# Design review of a minibinder against a Y3-like domain protein

The target was the glycan binding protein Y3-like domain-containing protein from Cronartium quercuum f. sp. fusiforme.

Target sequence: MSFNIRNLVILSFALFAYVYGKCRTSGATYGTPANRARASQALQSVCAELAGTYGASETKSTCRDSPENVRFNFVLQHVKNGQRVIDANECMDGMNKEITGCNQGGDTTYTNWRYSVDPNTGLCQ

Starting binder sequence: DKFELLMEIFAQINFVANESDDDDEEEEEKLEELLKQLKQAIKEIFGSDEDYEELSKELLKVAKKYSKNPSKRLKYSQKFIKILGILYEKYESQ

Backbone model:
């Protein structure tokens, strides 16, 4: 029996998370829970690549393939004026919040950094 | 889908845990309720099935550690998602 209370709770929390966070509401998902875990595990190599010094409004991005015909697109942006350094742990923390919170990808700006992780059908170019 | 439900509850825990750093009592109450929901969902999905007992207990343990350890939330969120993936693959292989 599908409980109406569960559906109502899920819908309420999904709407609340959508309003607060910047979860995408269309497009590909991460696929299976195992594949979502692959996106999270990829963060070590992703953030080794993306960490470092960013100028004003500078954006860097990278991509990783997965076995489920879903690629993971990662974008990191310094959203303030001037120069700022981000280390790998800070990068991973921000990216993983998007993976954890948003099944179809997330794109959230915090004080200094915008984090985007977006699953898309197909392979990296 | 039972794995989607577990991940959605943890996504809500993630949202509440990272929403505010200044209202510890209200945040603790919300997190405790979500952890109770997670515990109940795990019980409904896996019950007393011995094949899943250890991993399902670890899944709940990791969610609790995530909630109680702000400085280790990256570690425990990655671990939660990893264990859920392992549970999914085990379930699909049977």
């Amino acid at each position: 029996m599908s409980f109406n209370i569960r559906n109502l709770v899920i819908l309420s929390f999904a709407l609340f998370a959508y309003v607060y966070g910047k979860c995408r509401t269309s497009g590909a998902t991460y696929g299976t829970p195992a594949n979502r875990a692959r996106a999270s595990q990829a963060l070590q190599s992703v953030c080794a690549e993306l960490a470092g010094t960013y100028g004003a409004s500078e954006t860097k991005s990278t991509c990783r393939d997965s076995p489920e015909n879903v690629r993971f697109n990662f974008v990191l942006q310094h959203v303030k004026n001037g120069q700022r350094v981000i280390d790998a742990n800070e990068c991973m923390d921000g990216m993983n919040k998007e993976i954890t919170g948003c099944n179809q990808g997330g794109d959230t700006t915090y004080t200094n950094w915008r984090y985007s992780v977006d699953p898309n059908t197909g392979l990296c170019q | 889908d039972k794995f989607e439900l577990l991940m959605e509850i943890f996504a809500q825990i993630n949202f509440v845990a990272n929403e505010s750093d200044d209202d510890d009592e209200e945040e603790e109450e919300k997190l405790e309720e979500l952890l109770k929901q997670l515990k109940q969902a795990i019980k409904e999905i896996f019950g007393s099935d011995e094949d899943y007992e250890e991993l399902s207990k670890e899944l709940l343990k990791v969610a609790k550690k995530y909630s109680k350890n702000p400085s280790k939330r990256l570690k425990y969120s990655q671990k939660f998602i990893k264990i859920l993936g392992i549970l999914y693959e085990k379930y699909e292989s049977q």

All structures and effects on binding here are a computational model's best guesses, and none was measured.

Step 1. Phe15→Val probably made binding looser than in the starting design, as modelled. Phe15, on the binder's first helix, had rested against target Phe16 and Tyr20, and the variant could not be placed reliably. Valine was presumably too short to reach those rings.

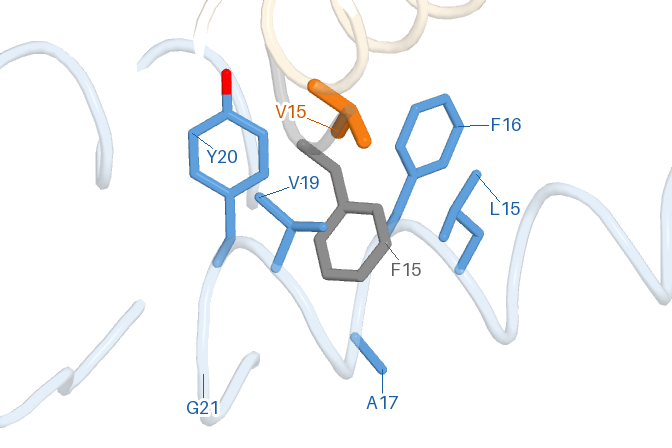
Binder Phe15→Val near target Phe16 and Tyr20, with the old side chain gray, the new one orange and target residues blue. Dashes in these pictures mark polar contacts in a single prediction; the text counts only contacts that most of the models share.

Step 2. With Glu19→Asp/Ser77→Val/Lys82→Asn, predicted affinity fell sharply. Binder Glu19 had lain against target Tyr20 with a backbone hydrogen bond, binder Ser77 had hydrogen-bonded to target Asn96, and binder Lys82 had grazed target Ala37 and Gln41. No dependable complex emerged. Valine lacks serine's hydroxyl, a plausible cost, but the edits were not separated.

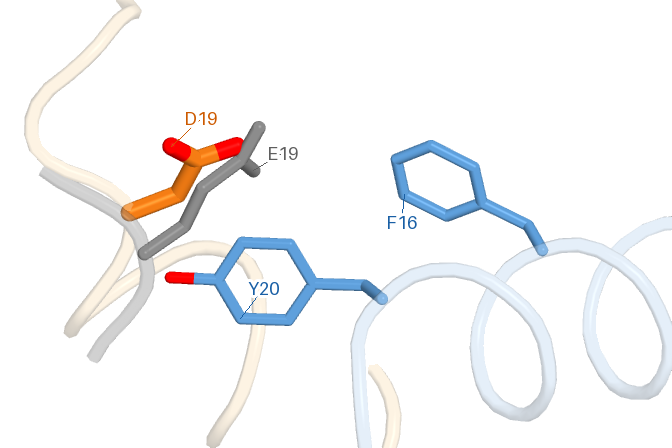
Binder Glu19→Asp, overlaid on the earlier pose, beside target Phe16 and Tyr20.

Step 3. Against the target, the Ile81→Thr form was predicted to perform far worse than the current lead, still the starting design. Ile81, on the binder's fourth helix, had sat against target Arg36, Ala37 and Thr100. With threonine the binder's position became uncertain, suggesting that this spot needed a larger, fully nonpolar side chain.

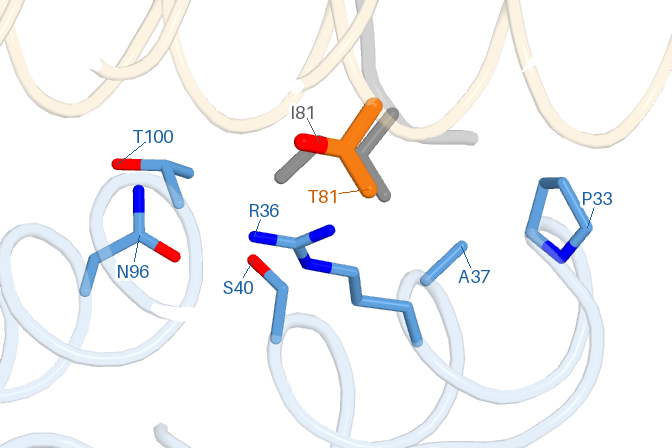
Binder Ile81→Thr among target Arg36, Ala37, Ser40 and Thr100.

Step 4. The computed guess was that Gln12→Phe weakened binding. Binder Gln12 had touched target Phe13, so an aromatic ring might have seemed a natural partner. The variant had no settled placement, however, and the contacts did not explain the loss.

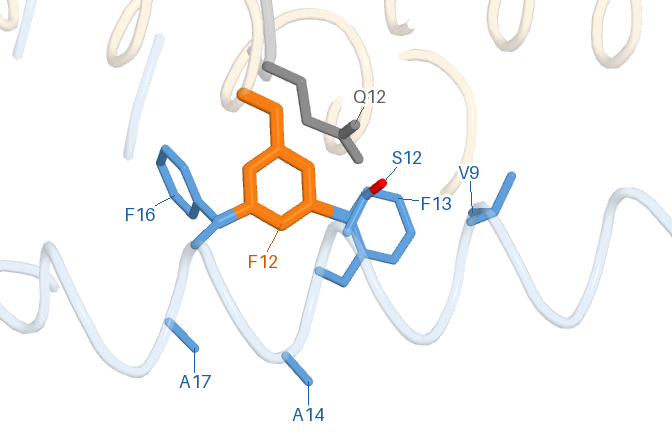
Binder Gln12→Phe near target Ser12, Phe13 and Phe16.

Step 5. What Ala11→Thr/Phe15→Met/Leu74→Asn did to predicted binding was weaken it greatly. Binder Ala11 had met target Gly101, binder Phe15 the rings of target Phe16 and Tyr20, and binder Leu74 target Met92 and Asn96. The new complex was too uncertain to read. Crowding at the glycine, loss of an aromatic ring and a polar amide beside the methionine could each have contributed.

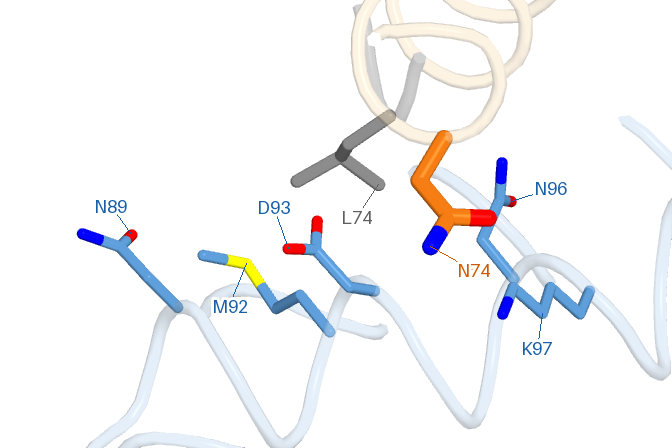
Binder Leu74→Asn near target Met92, Asp93 and Asn96.

Step 6. Modelled binding by the Met7→Glu/Leu74→Ile/Tyr88→Val variant trailed that of the current lead by a wide margin. Binder Met7 had contacted target Arg36 and Thr100, binder Leu74 target Met92 and Asn96, and binder Tyr88 target Thr32 and Pro33. The variant added a charge, moved a side-chain branch and removed a ring all at once. It gave no trustworthy arrangement, and no single edit could be blamed.

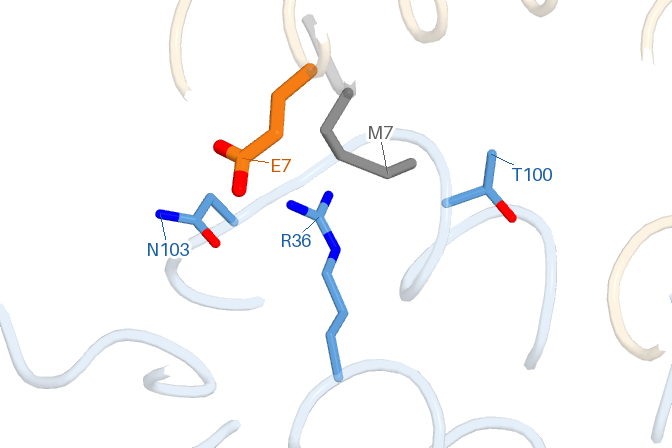
Binder Met7→Glu, overlaid on the earlier pose, with target Arg36, Thr100 and Asn103.

Step 7. Tyr88→Arg was flagged in the prediction as probably binding far more loosely than the current lead. Binder Tyr88 had covered target Thr32 and Pro33, where a loop enters a helix, and the arginine variant found no clear footing. Aromatic rings often stack well on proline, and a flexible, charged chain was likely a poor substitute.

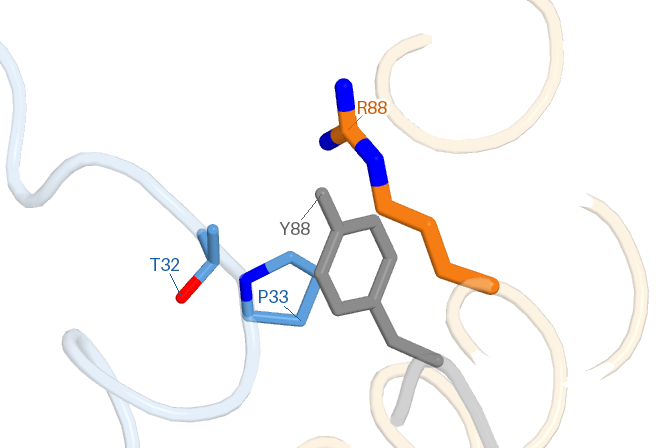
Binder Tyr88→Arg beside target Thr32 and Pro33.

Step 8. With Glu44→Trp, the computed affinity of the binder for the target dropped steeply. Glu44, on the binder's second helix, had made no lasting contact with the target, and the variant's placement was unreliable. The contacts offered no explanation.

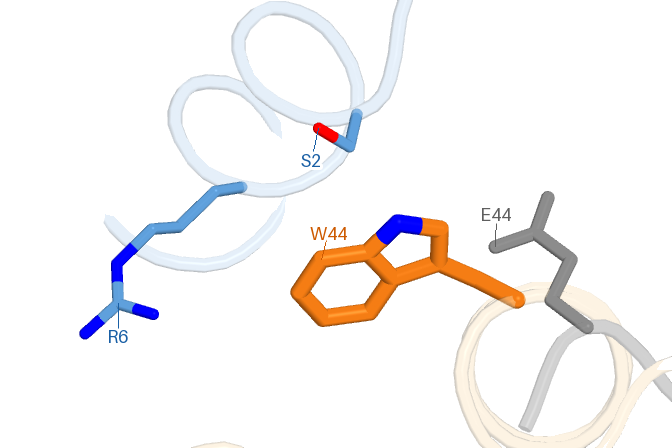
Binder Glu44→Trp with target Ser2 and Arg6.

Step 9. Against the target, the Gln12→Ile form performed worse than the current lead in the prediction. Where the binder's glutamine had touched target Phe13, isoleucine leaned on target Phe16. Together with step 4, this suggested that a flexible polar side chain suited the position better than a hydrophobic one, despite its aromatic neighbours.

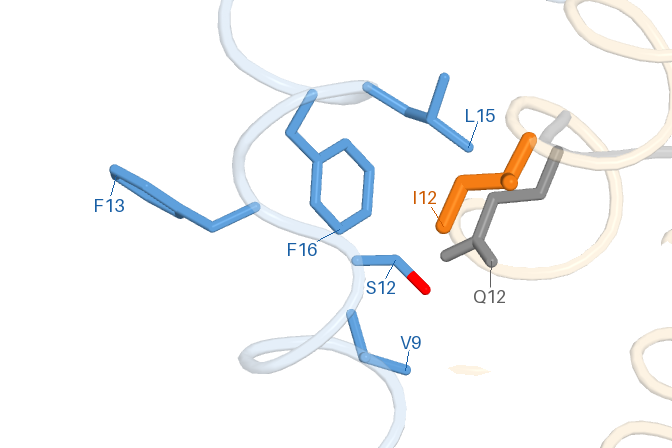
Binder Gln12→Ile near target Ser12, Phe13 and Phe16.

Step 10. Val16→Ile was predicted to strengthen binding. Binder Val16 had lacked a consistent partner, whereas isoleucine, larger by a carbon, reached target Phe16 and plausibly extended the nonpolar patch beside binder Phe15. Elsewhere, binder Phe3, Gln12 and Ile81 gained contacts with target Pro33, Phe16 and Ser40 respectively, while binder Gln78 lost its hydrogen bond to the side chain of target Ser40. The edit was carried forward in the current lead.

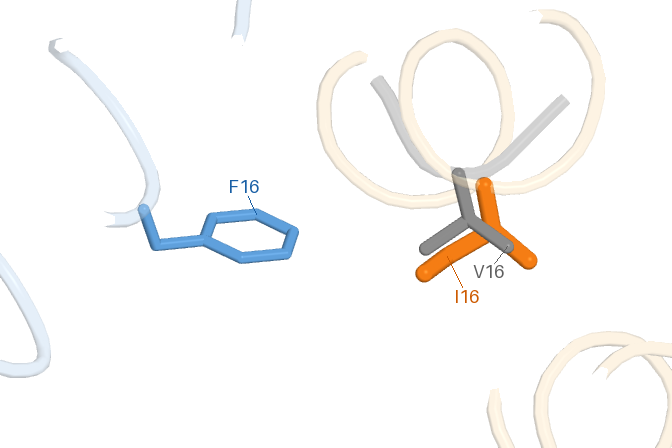
Binder Val16→Ile beside target Phe16.

Step 11. What Gln78→Glu did to modelled binding was weaken it severely. Binder Gln78 had still been hydrogen-bonded to the backbone of target Ser40, and the variant could not be positioned with any certainty. Glutamate has nearly the same shape but is charged and cannot donate a hydrogen bond to a backbone carbonyl, which may explain the loss.

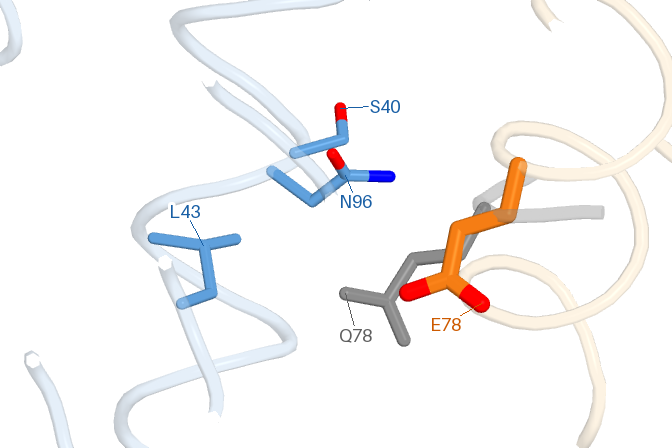
Binder Gln78→Glu near target Ser40, Leu43 and Asn96.

Step 12. Predicted binding by the Phe10→Ile/Ile16→Leu/Tyr88→Asp variant fell far behind that of the current lead. Binder Phe10 had pressed on target Thr100, binder Ile16 on target Phe16, and binder Tyr88 on target Thr32 and Pro33. No reliable new contacts could be read. A cost from losing the tyrosine would agree with step 7, although the other edits may have mattered too.

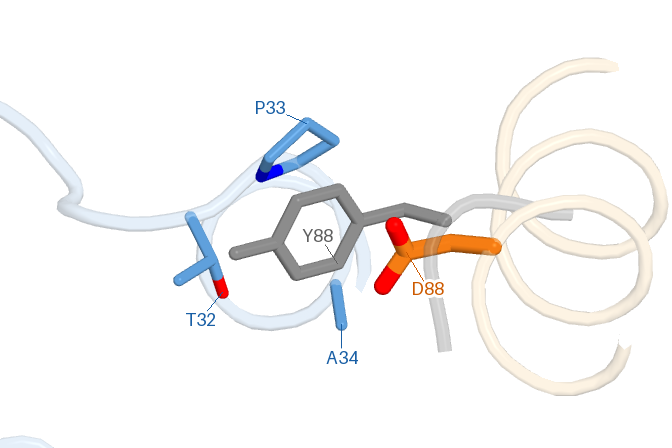
Binder Tyr88→Asp, overlaid on the earlier pose, with target Thr32, Pro33 and Ala34.

Step 13. Gln78→Met came out of the computation as probably much looser than the current lead. The variant had no well-defined binding position. Methionine is uncharged and similar in length to glutamine, but cannot reproduce its hydrogen bond to the backbone of target Ser40. Read with step 11, this pointed to the amide itself as the useful feature.

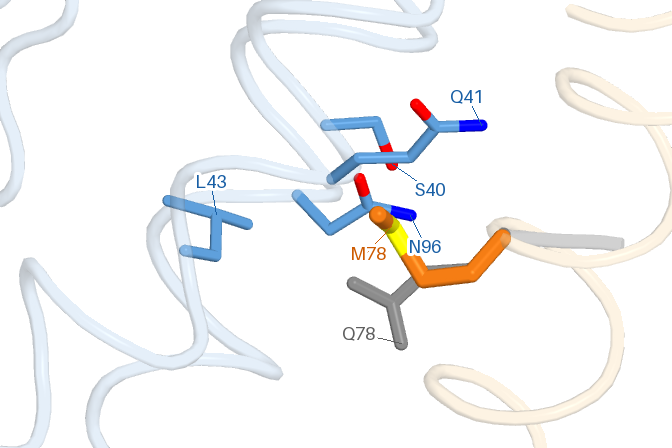
Binder Gln78→Met, overlaid on the earlier pose, near target Ser40, Gln41, Leu43 and Asn96.

Step 14. With Asn14→Tyr/Leu74→Thr/Tyr88→Asp, expected affinity fell a long way. Binder Asn14 had adjoined target Thr100, binder Leu74 target Met92, Asp93 and Asn96, and binder Tyr88 target Thr32 and Pro33. The variant's geometry was left unresolved. Loss of the binder's Tyr88 was again a suspect, but added bulk at position 14 and a shorter, polar residue at 74 could not be cleared.

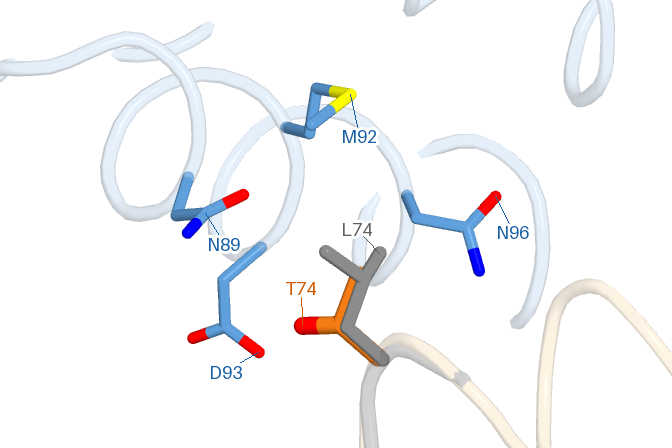
Binder Leu74→Thr, overlaid on the earlier pose, near target Met92, Asp93 and Asn96.

Step 15. Against the target, the Glu32→Lys/Gln40→Asp/Ile81→Leu form was predicted to perform far better than the current lead. Binder positions 32 and 40, on the second helix, had no persistent target contact before or after. Binder Ile81 had touched target Ala37, Ser40 and Thr100, while leucine kept only Ala37, so the contacts did not account for the gain. Leucine's greater preference for helices or the rearranged charges might have helped, but neither was isolated. All three edits passed into the current lead.

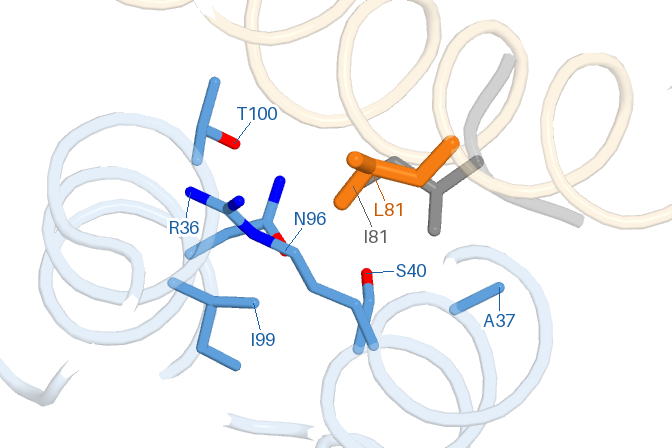
Binder Ile81→Leu among target Arg36, Ala37, Ser40 and Thr100.

Step 16. The model's guess was that Leu5→Phe/Glu8→Arg/Ile16→Val left binding about unchanged. Binder Leu5 had contacted target Val9, binder Glu8 had brushed target Val9, Ile10 and Phe13, and binder Ile16 had met target Phe16. None of the replacements held a regular contact. Either those contacts were dispensable in this background or the edits offset one another. The current lead was retained.

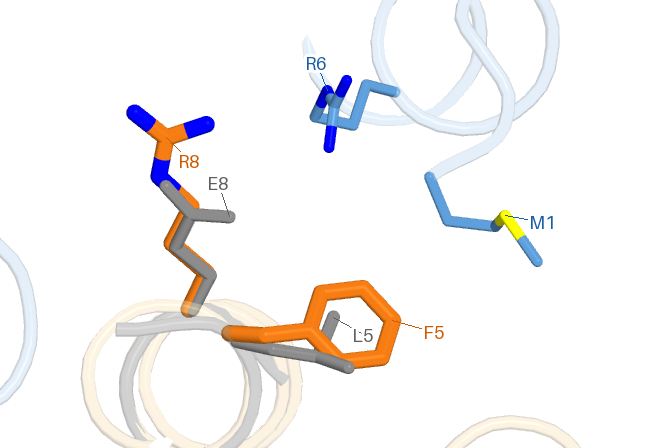
Binder Leu5→Phe/Glu8→Arg, with the old binder overlaid on the new pose, near target Met1 and Arg6.

Step 17. What Met7→Glu did to predicted binding was strengthen it. The binder's methionine had lain against target Arg36 and Thr100. Glutamate lay against target Pro33 and Arg36 and formed a salt bridge with the arginine, the likeliest source of the gain. Binder Gln37 also picked up target Leu8. The same edit had been part of step 6, so that loss presumably arose from its companions or the earlier background. This variant became the current lead.

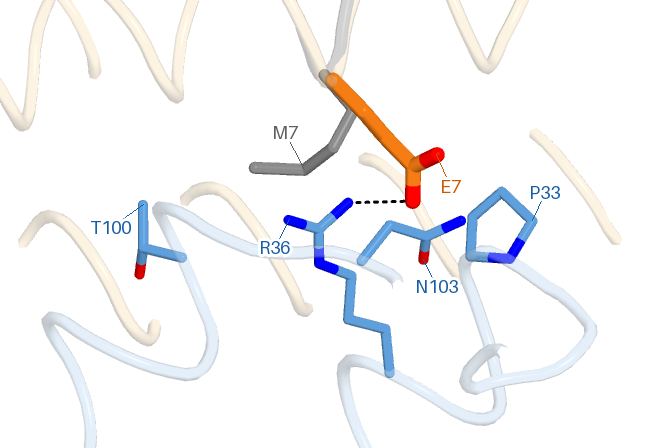
Binder Met7→Glu with target Pro33, Arg36, Thr100 and Asn103.

Step 18. Computed binding by the Asn14→Trp variant lagged far behind that of the current lead. Binder Asn14 had touched target Thr100, and tryptophan spread over target Tyr20, Lys97, Thr100 and Gly101. Meanwhile binder Glu7, Ala11 and Asn18 lost their respective contacts with target Pro33, Gly101 and Lys97. The large ring seemed to win its own contacts by displacing a better fit around it.

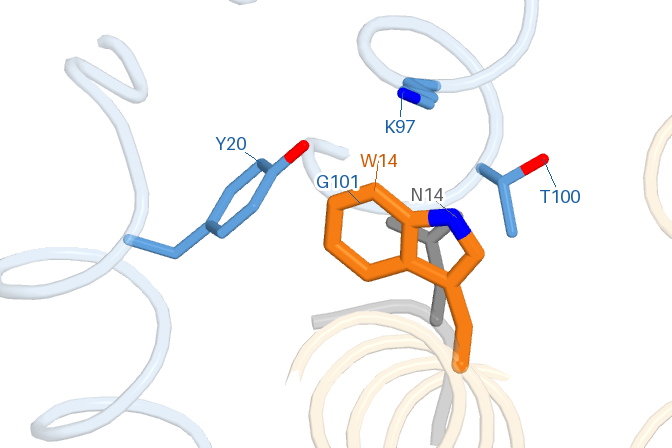
Binder Asn14→Trp among target Tyr20, Lys97, Thr100 and Gly101.

Step 19. Glu44→Gln was flagged as probably indistinguishable from the current lead in predicted binding. Neither side chain engaged the target consistently, and the contact between binder Gln37 and target Leu8 disappeared at no evident cost. The loss in step 8 therefore likely owed more to adding tryptophan than to removing a charge. The edit was not kept.

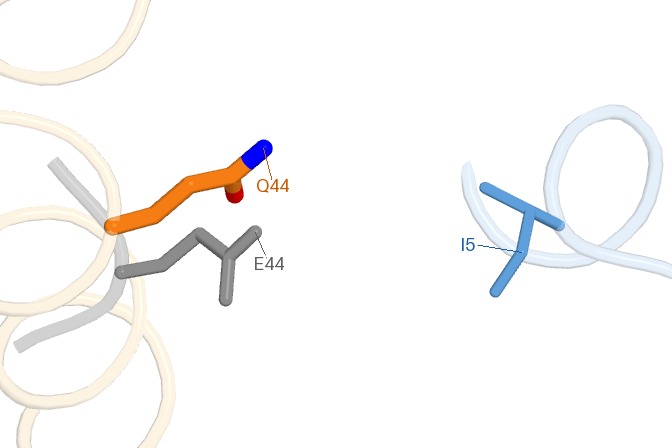
Binder Glu44→Gln with target Ile5.

The best design overall was the one from step 17. It carried Met7→Glu/Val16→Ile/Glu32→Lys/Gln40→Asp/Ile81→Leu and was predicted to bind far better than the start, with a confidently modelled interface.

Final binder sequence: DKFELLEEIFAQINFIANESDDDDEEEEEKLKELLKQLKDAIKEIFGSDEDYEELSKELLKVAKKYSKNPSKRLKYSQKFLKILGILYEKYESQ

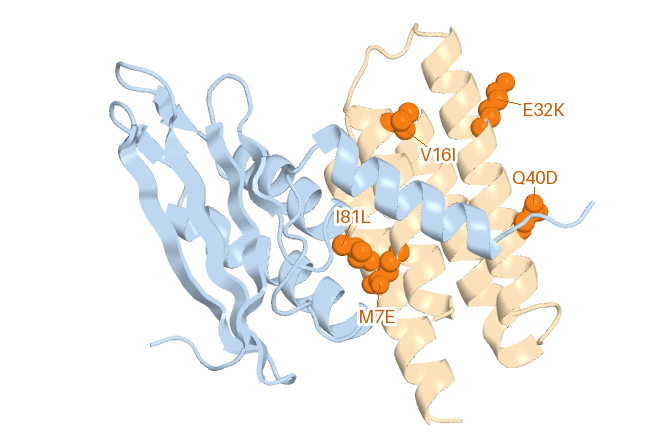
The whole final complex, with the target pale blue, the binder pale orange and side chains that differ from the start as orange spheres.

The predictions favored an interface carried by the binder's first and fourth helices. On the first, they favored an acidic residue at position 7 to pair with target Arg36, and an aromatic ring at 15 against target Phe16 and Tyr20. Glutamine was preferred at binder position 12, where it hydrogen-bonded to target Ser12 in the final complex. Binder Phe10, Ala11, Asn14 and Asn18 fitted against target Lys97, Thr100 and Gly101, and position 14 appeared to need a compact side chain. Isoleucine at binder position 16 helped when introduced, although its contact was not evident in the final complex.

On the binder's fourth helix, the predictions favored an amide at 78 to hydrogen-bond with target Ser40, a sizeable aliphatic residue at 81 against target Ala37, and tyrosine at 88 over target Thr32 and Pro33. Binder Leu74 against target Met92 and binder Ser77 bonded to target Asn96 looked worth keeping, though they were changed only alongside other edits. The salt bridge from binder Glu89 to target Arg38 was present at both start and finish but was never tested.

The binder changes that the predictions disfavored were hydrophobic replacements at 12, tryptophan at 14 or 44, a small residue at 15, a small polar one at 81, and loss of the amide at 78 or the ring at 88.